The target is an ImmA/IrrE family metallo-endopeptidase from Enterococcus, possibly a single domain of it.

Target sequence: MLLSDVPAAINKLILQHGTNDPFKIAKKRGIFILYGYFGEEVYGFYTKNHRSKFIHLNAELSYSKSLFVCAHELFHAIFHQNENTAHMSADSFSSTSKIEAQANCGATHLLINGLHLTELYEPTKRDILNYYGLPLEMERYL

Its site consists of strands bearing Phe32, Leu34, Tyr35, Phe45 and Phe54, together with loops that include an acidic stretch at Glu40 and Glu41 and a polar one around Asn49 and Arg51. The starting design was an 83-residue helical minibinder.

Starting sequence: MARDRRASLLVAQLRDLGISEEDFEEVVEQVDEFLQRAIARLKKKLEDGSVSKELAKRRISRYRKAMEEIDEAADEYQEENEQ

Folding the sequences together gives this model.
């Protein structure tokens, strides 16, 4: 998958499930979401066995960061399900590795639903990121 | 959310989901392996100077504490299942 293919793949995912909420998509696909305390640096990671897929989220994350990390790990669960994916940390937001960049791009496009167009006047990219509570490093994907 | 953290949040959630005992054991093992690899990566970064000694110590301590809490909670869950 090319990085340029990610927005179209996300649009298809939204249409398939009728929502952009990563928690609802995970539930509809039978992907379990588990919270844990992993220290300050691990935000989340994806695991699977032959039967089930699990998204692990750090229980100490803010709501907006939980959404982003959930969307990021959901992308791995759907499009990278057989890859050995690294855990997500603060360093992951600026990662340029192929699969991490795709997941960051995918999470960004999943969570930006257009509602900001009715509430923001001529927004900058940074204004959009702040509106959705997204990491500022995601500017490169807008 | 729980401040006392007397049992691992992970184990409590797995119990509430009603997943199979086989899946429970696999998830606990996978999380332990993940935390061990995270520690190994930090030790390598400390050796080559990519991370400060103080930061590496703090992060490793948090990972080890998380593993201890998970292992303790998993043992407690297995004891409950024997009843």
């Amino acid at each position: 998958m090319l990085l340029s293919d990610v927005p179209a793949a996300i649009n298809k995912l939204i249409l398939q499930h009728g929502t952009n909420d990563p928690f609802k998509i995970a539930k509809k696909r039978g992907i379990f979401i588990l919270y844990g305390y992993f220290g300050e640096e691990v935000y989340g990671f994806y695991t699977k066995n032959h039967r089930s897929k699990f998204i692990h989220l750090n229980a100490e994350l803010s709501y907006s960061k939980s959404l982003f990390v959930c969307a990021h790990e959901l992308f791995h669960a759907i499009f990278h399900q057989n890859e050995n994916t690294a855990h997500m940390s603060a360093d992951s937001f600026s990662s340029t590795s192929k699969i991490e960049a795709q997941a960051n791009c995918g999470a960004t496009h999943l969570l930006i639903n257009g509602l900001h167009l009715t509430e923001l006047y001529e927004p900058t990219k940074r204004d959009i990121l702040n509106y959705y509570g997204l990491p500022l490093e995601m500017e490169r994907y807008l | 959310m729980a401040r006392d953290r007397r049992a691992s949040l992970l184990v409590a959630q797995l119990r509430d989901l009603g997943i199979s005992e086989e899946d429970f054991e696999e998830v606990v093992e996978q999380v332990d392996e993940f935390l061990q690899r995270a520690i190994a990566r930090l030790k390598k970064k400390l050796e080559d100077g990519s991370v400060s000694k103080e930061l590496a110590k703090r992060r490793i301590s948090r990972y080890r504490k998380a593993m201890e809490e998970i292992d303790e909670a998993a043992d407690e869950y297995q004891e409950e299942n024997e009843q």

All structures and binding changes here came from a computational model that scored predicted interfaces, and none was measured. Each mutant was built on the best binder so far, called the template.

The first mutant was S20W+V27F. Binder Ser20, in a loop, had no steady contact, while Val27 in helix 2 packed against target Phe54. When the pair was modeled, the complex was greatly destabilized. No reliable pose emerged, so crowding by the larger rings was only a possible explanation.

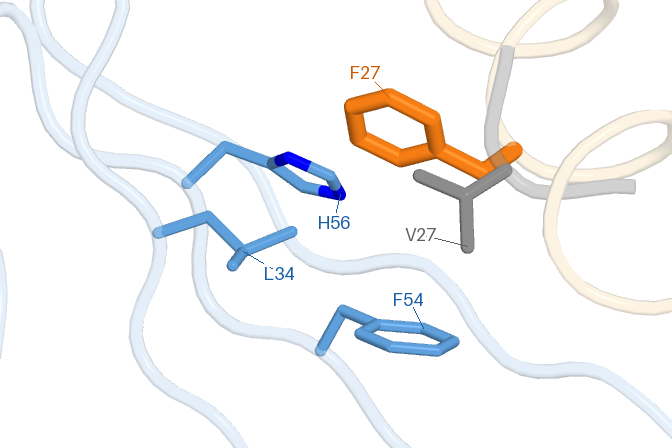
V27F near target Leu34, Phe54 and His56, with the old side chain gray, the new one orange and target residues blue. Each close-up shows one of several predicted models, with close polar atoms joined by dashes; only those that persist from model to model count as bonds in the text.

In R5G+L17A+F34S, binder Arg5 had touched target Tyr37 and paired with Glu60, Leu17 had met target Phe32, and Phe34 had lain against target Val42, Phe45 and His87. These edits were predicted to disfavor binding. Ala17 still reached target Phe32, but Gly5 held nothing and Ser34 kept only target Phe45. Lost nonpolar surface and lost charge pairing probably both mattered.

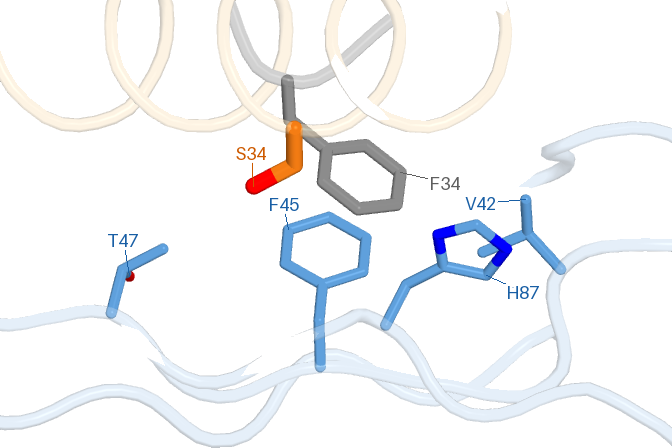
F34S beside target Val42, Phe45 and His87.

V31M+R59Y+A66Y changed binder Val31, which grazed target Phe38, Phe45 and His56; Arg59, which formed a salt bridge with target Glu41; and Ala66, which brushed target Tyr37. I read the prediction as a large loss for binding. The model could not place this mutant with confidence, leaving added bulk and the missing charge as suspects.

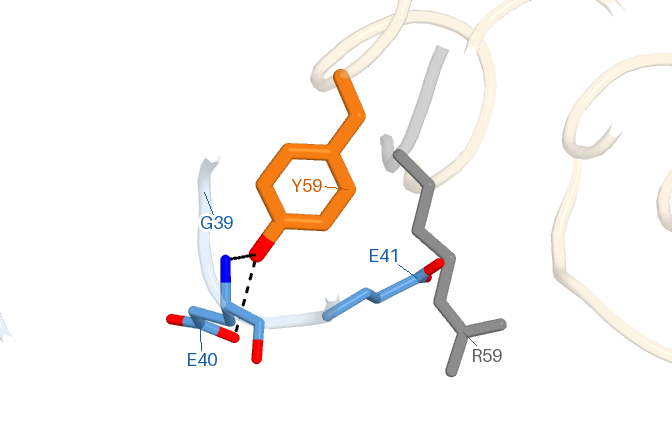
R59Y near target Gly39, Glu40 and Glu41.

L9A+Q13E+L17N altered helix 1, where binder Leu9 packed on target Tyr35 and Tyr37, Gln13 hydrogen-bonded to the target Tyr35 backbone, and Leu17 met target Phe32. One would expect this variant to bind more weakly than the template. Glu13 and Asn17 kept the old contacts, while Ala9 lost both tyrosines. A less hydrophobic helix face plausibly suited this aromatic surface less well.

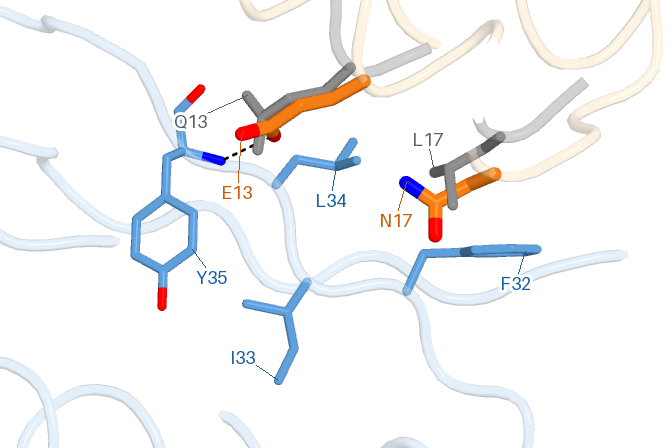
Q13E and L17N along target Phe32, Leu34 and Tyr35.

L10G+V31N replaced binder Leu10, which rested on target Leu34, and the lightly engaged Val31. Grafting these onto the template greatly loosened its modeled grip. The pose was too uncertain to read, but glycine tends to weaken helices, and asparagine is costly to bury near aromatic rings.

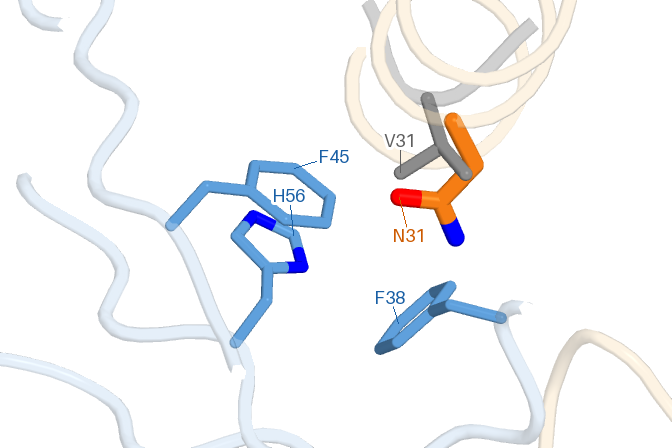
V31N near target Phe38, Phe45 and His56.

In I19N+D23Q+R59Q, binder Ile19 had skimmed target Phe32, Asp23 had bonded to target Asn49 and Arg51, and Arg59 had paired with target Glu41. What this produced was much weaker predicted binding. No trustworthy pose remained, perhaps because complementary charges and a hydrophobic side chain went at once.

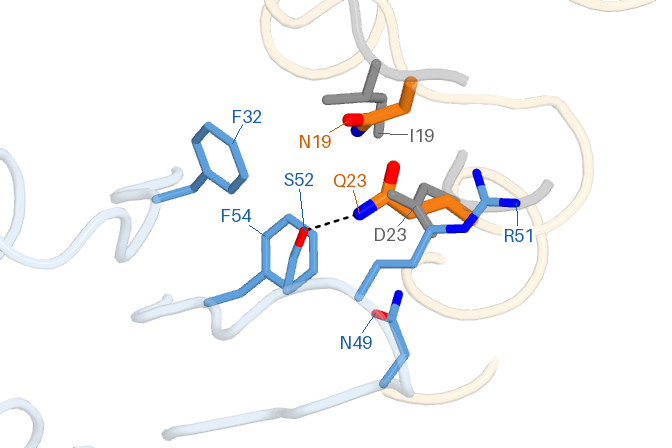
D23Q and I19N near target Phe32, Asn49, Arg51 and Phe54.

L17R+F34W returned to binder Leu17, on target Phe32, and binder Phe34, on target Val42, Phe45 and His87. In the model, the complex was destabilized. Arg17 traded its packing for a hydrogen bond to the target Ile33 backbone, and Trp34 reached no new partners. Uncovering target Phe32 may have cost more than the bond repaid.

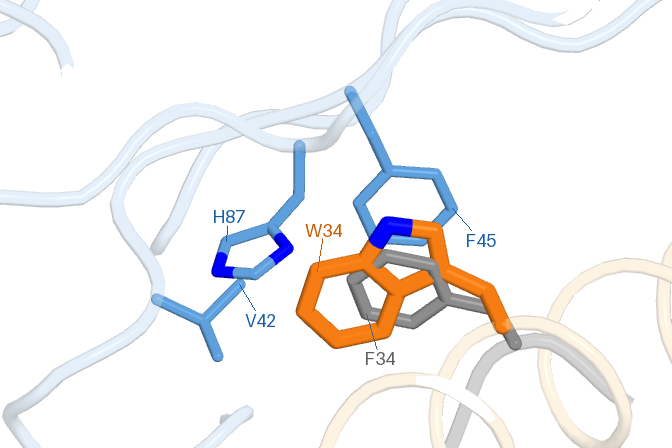
F34W against target Val42, Phe45 and His87.

F34I+K65R changed the same binder Phe34, along with Lys65 in helix 3, which had no steady partner. The pair was predicted to favor binding strongly, and it became the template. Ile34 kept the phenylalanine's partners, while Arg65 remained free. Elsewhere, binder Arg41 gained bonds to target Ser89 and Asp91, and binder Leu42 met target Glu41, although binder Leu10 left target Leu34. A compact hydrophobe may have let helix 2 settle differently, but neither edit was tested alone.

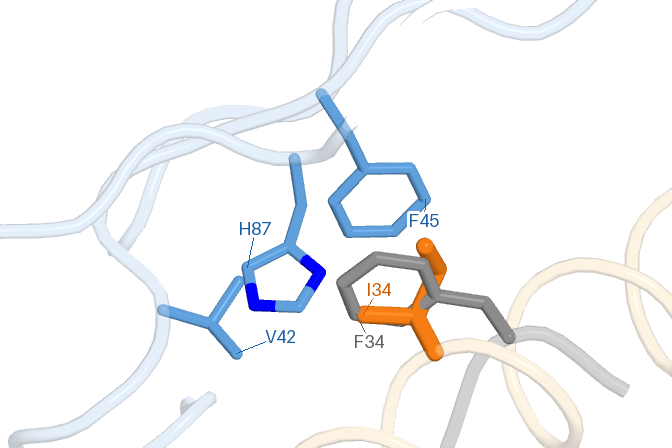
F34I against target Val42, Phe45 and His87.

In I19L+R62H, binder Ile19 had by now only grazed target Phe54, and Arg62 had paired with target Glu40. I took the computed result as a non-event for binding, and the template stayed. Leu19 packed on target Phe54, while His62 made no steady contact. Either the changes offset each other or both mattered little.

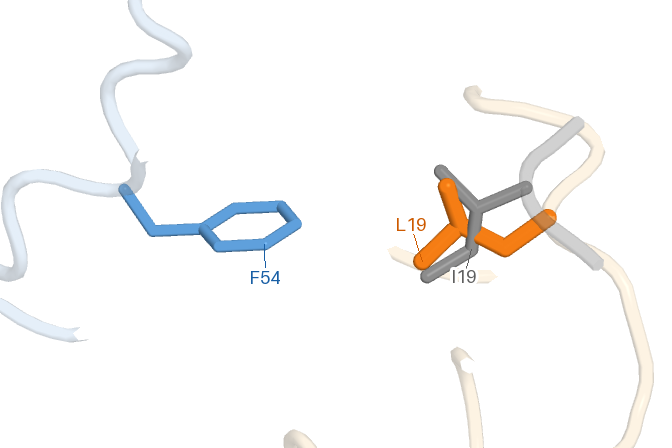
I19L beside target Phe54.

L9F+V31I+R59H replaced binder Leu9, on target Tyr35 and Tyr37; Val31, on target Phe45; and Arg59, now bridging target Glu40 and Glu41. This variant would be expected to bind far more weakly. Phe9 kept the tyrosines and Ile31 reached more of the target, but His59 only touched and hydrogen-bonded to target Glu41. The extra packing apparently could not replace the salt bridges, or was itself too tight.

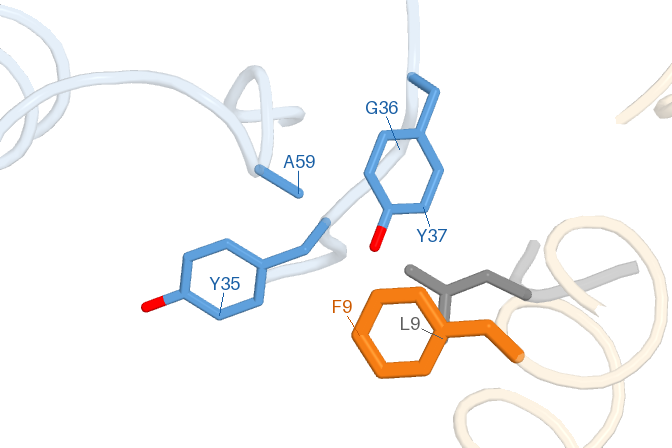
L9F beside target Tyr35 and Tyr37.

In E26D+A38S, binder Glu26 had leaned on target Asn49, and Ala38 had lain just within reach of target Glu41 and Val42. Adding these edits loosened the template's predicted grip considerably. Asp26 hydrogen-bonded to target Asn49 and Ser38 stayed marginal, while binder Arg41 and Leu42 lost their recently gained contacts. A shift of helix 2 could explain how such modest edits cost so much.

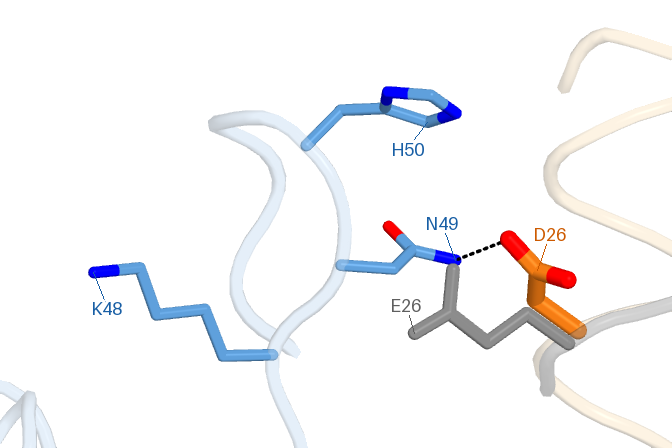
E26D near target Lys48, Asn49 and His50.

D23T+K45N+R59Y changed binder Asp23, against target Asn49; Lys45, paired with target Glu41; and Arg59, paired with both target glutamates. The result was far weaker computed binding. Thr23 bonded to target Asn49 and touched Phe54, but Asn45 lost contact and Tyr59 merely rested on target Glu40. Removing positive charge opposite the acidic loop was the likeliest cause.

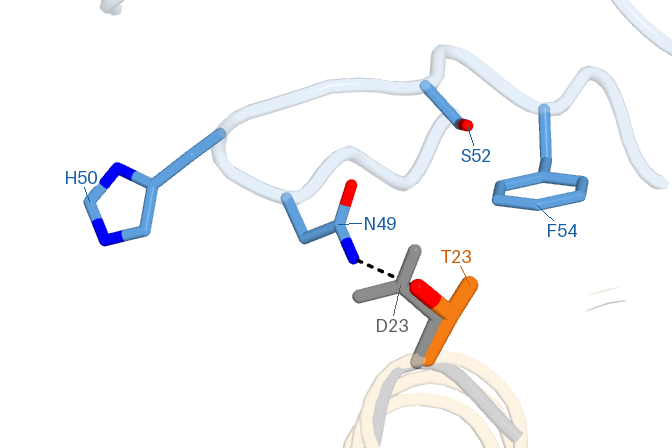
D23T near target Asn49, Ser52 and Phe54.

In L17A+L35M+R62E, binder Leu17 had packed on target Phe32, Leu35 had hardly reached target Phe38, and Arg62 had paired with target Glu40. When these were modeled, the complex was stabilized, and this mutant became the template. Ala17 kept its contact, Met35 packed on target Phe38 and Val42, and binder Ile19 settled against target Phe32, Leu34 and Phe54. Glu62 bonded to the target Glu40 backbone despite the nearby like charge. Better hydrophobic packing probably outweighed that repulsion and binder Leu9's departure from the target tyrosines, though no edit could be credited separately.

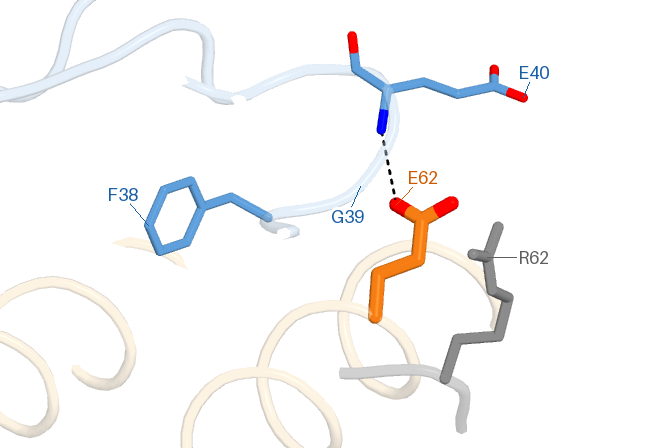
R62E beside target Phe38, Gly39 and Glu40.

I19Q+K45Q replaced that nestled binder Ile19, plus Lys45, which now just brushed target Asp91. The edits were predicted to disfavor binding heavily. Gln45 touched nothing steadily. Gln19 kept target Phe54 but left Phe32 and Leu34, bonding instead to target Asn49 and Ser52, where binder Asp23 lost its side-chain bonds. Glutamine seemed to displace existing polar contacts while abandoning hydrophobic ones.

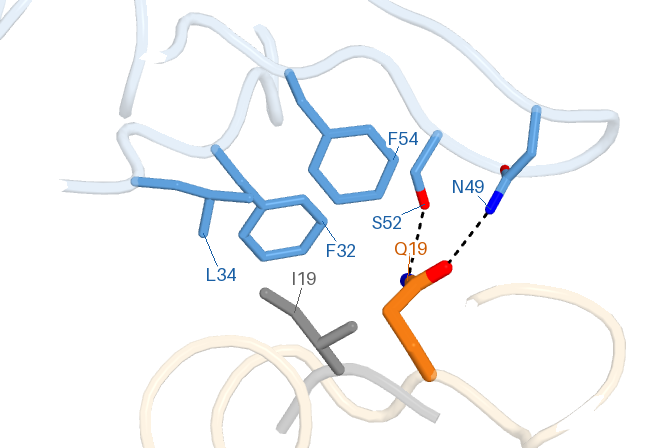
I19Q among target Phe32, Leu34, Asn49, Ser52 and Phe54.

I19Q+V31T+Y63F combined the same edit with changes to binder Val31, on target Phe45, and Tyr63, on target Val42. I saw a large predicted loss for binding here. Thr31 and Phe63 retained those partners, while Gln19 rearranged as before, pointing suspicion at the shared edit.

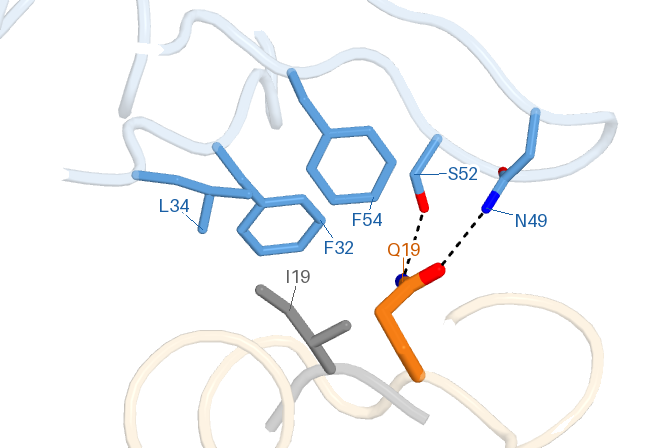
I19Q with target Phe32, Leu34 and Phe54 and the polar Asn49 and Ser52.

I19Q+A38G+R59K changed binder Ile19 again, along with Ala38, barely in reach of target His87, and Arg59, which held both target glutamates. One would expect much weaker binding than the template's. Gln19 again left target Phe32 and Leu34, Gly38 remained marginal, and Lys59 held only target Glu41. The glutamine probably hurt, with the reduced charge pairing perhaps adding to the cost.

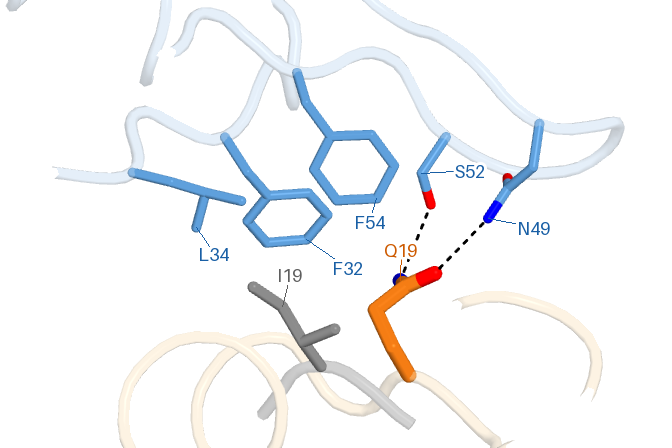
I19Q near target Phe32, Leu34, Asn49, Ser52 and Phe54.

The best design overall was therefore L17A+F34I+L35M+R62E+K65R. It had a confidently modeled interface and was predicted to bind far better than the start.

Final sequence: MARDRRASLLVAQLRDAGISEEDFEEVVEQVDEIMQRAIARLKKKLEDGSVSKELAKRRISEYRRAMEEIDEAADEYQEENEQ

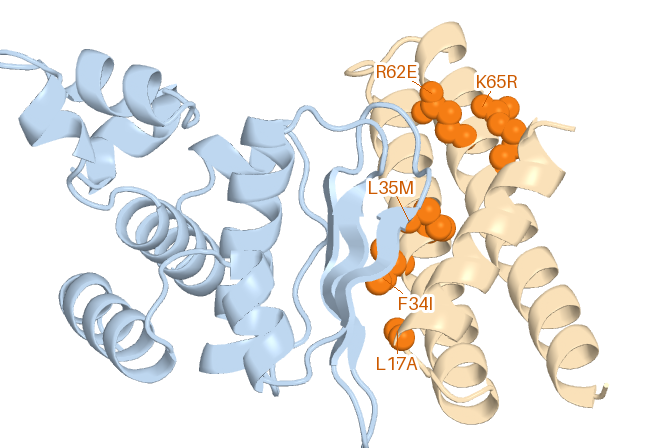
The whole final complex, with the target pale blue, the binder pale orange and side chains that differ from the start as orange spheres.

For this target, the predictions favored a hydrophobic center with complementary charges at its edges. Binder position 19 suited isoleucine or leucine near target Phe32, Leu34 and Phe54, with alanine sufficient at 17 in the final context. Binder Val27 covered target Phe54, Val31 and Ile34 covered target Phe45, and Met35 reached target Phe38 and Val42. At the edges, binder Arg59 met target Glu40 and Glu41, while binder Glu22, Asp23 and Glu26 faced target Arg51. Binder Gln13 and Gln30 hydrogen-bonded to the target backbone.

The predictions argued against polar residues at binder position 19, serine or tryptophan at 34, and replacing Val31 or Arg59. Because every mutant combined edits, these preferences remained inferences, best supported where a pattern recurred, as at positions 19, 31 and 59.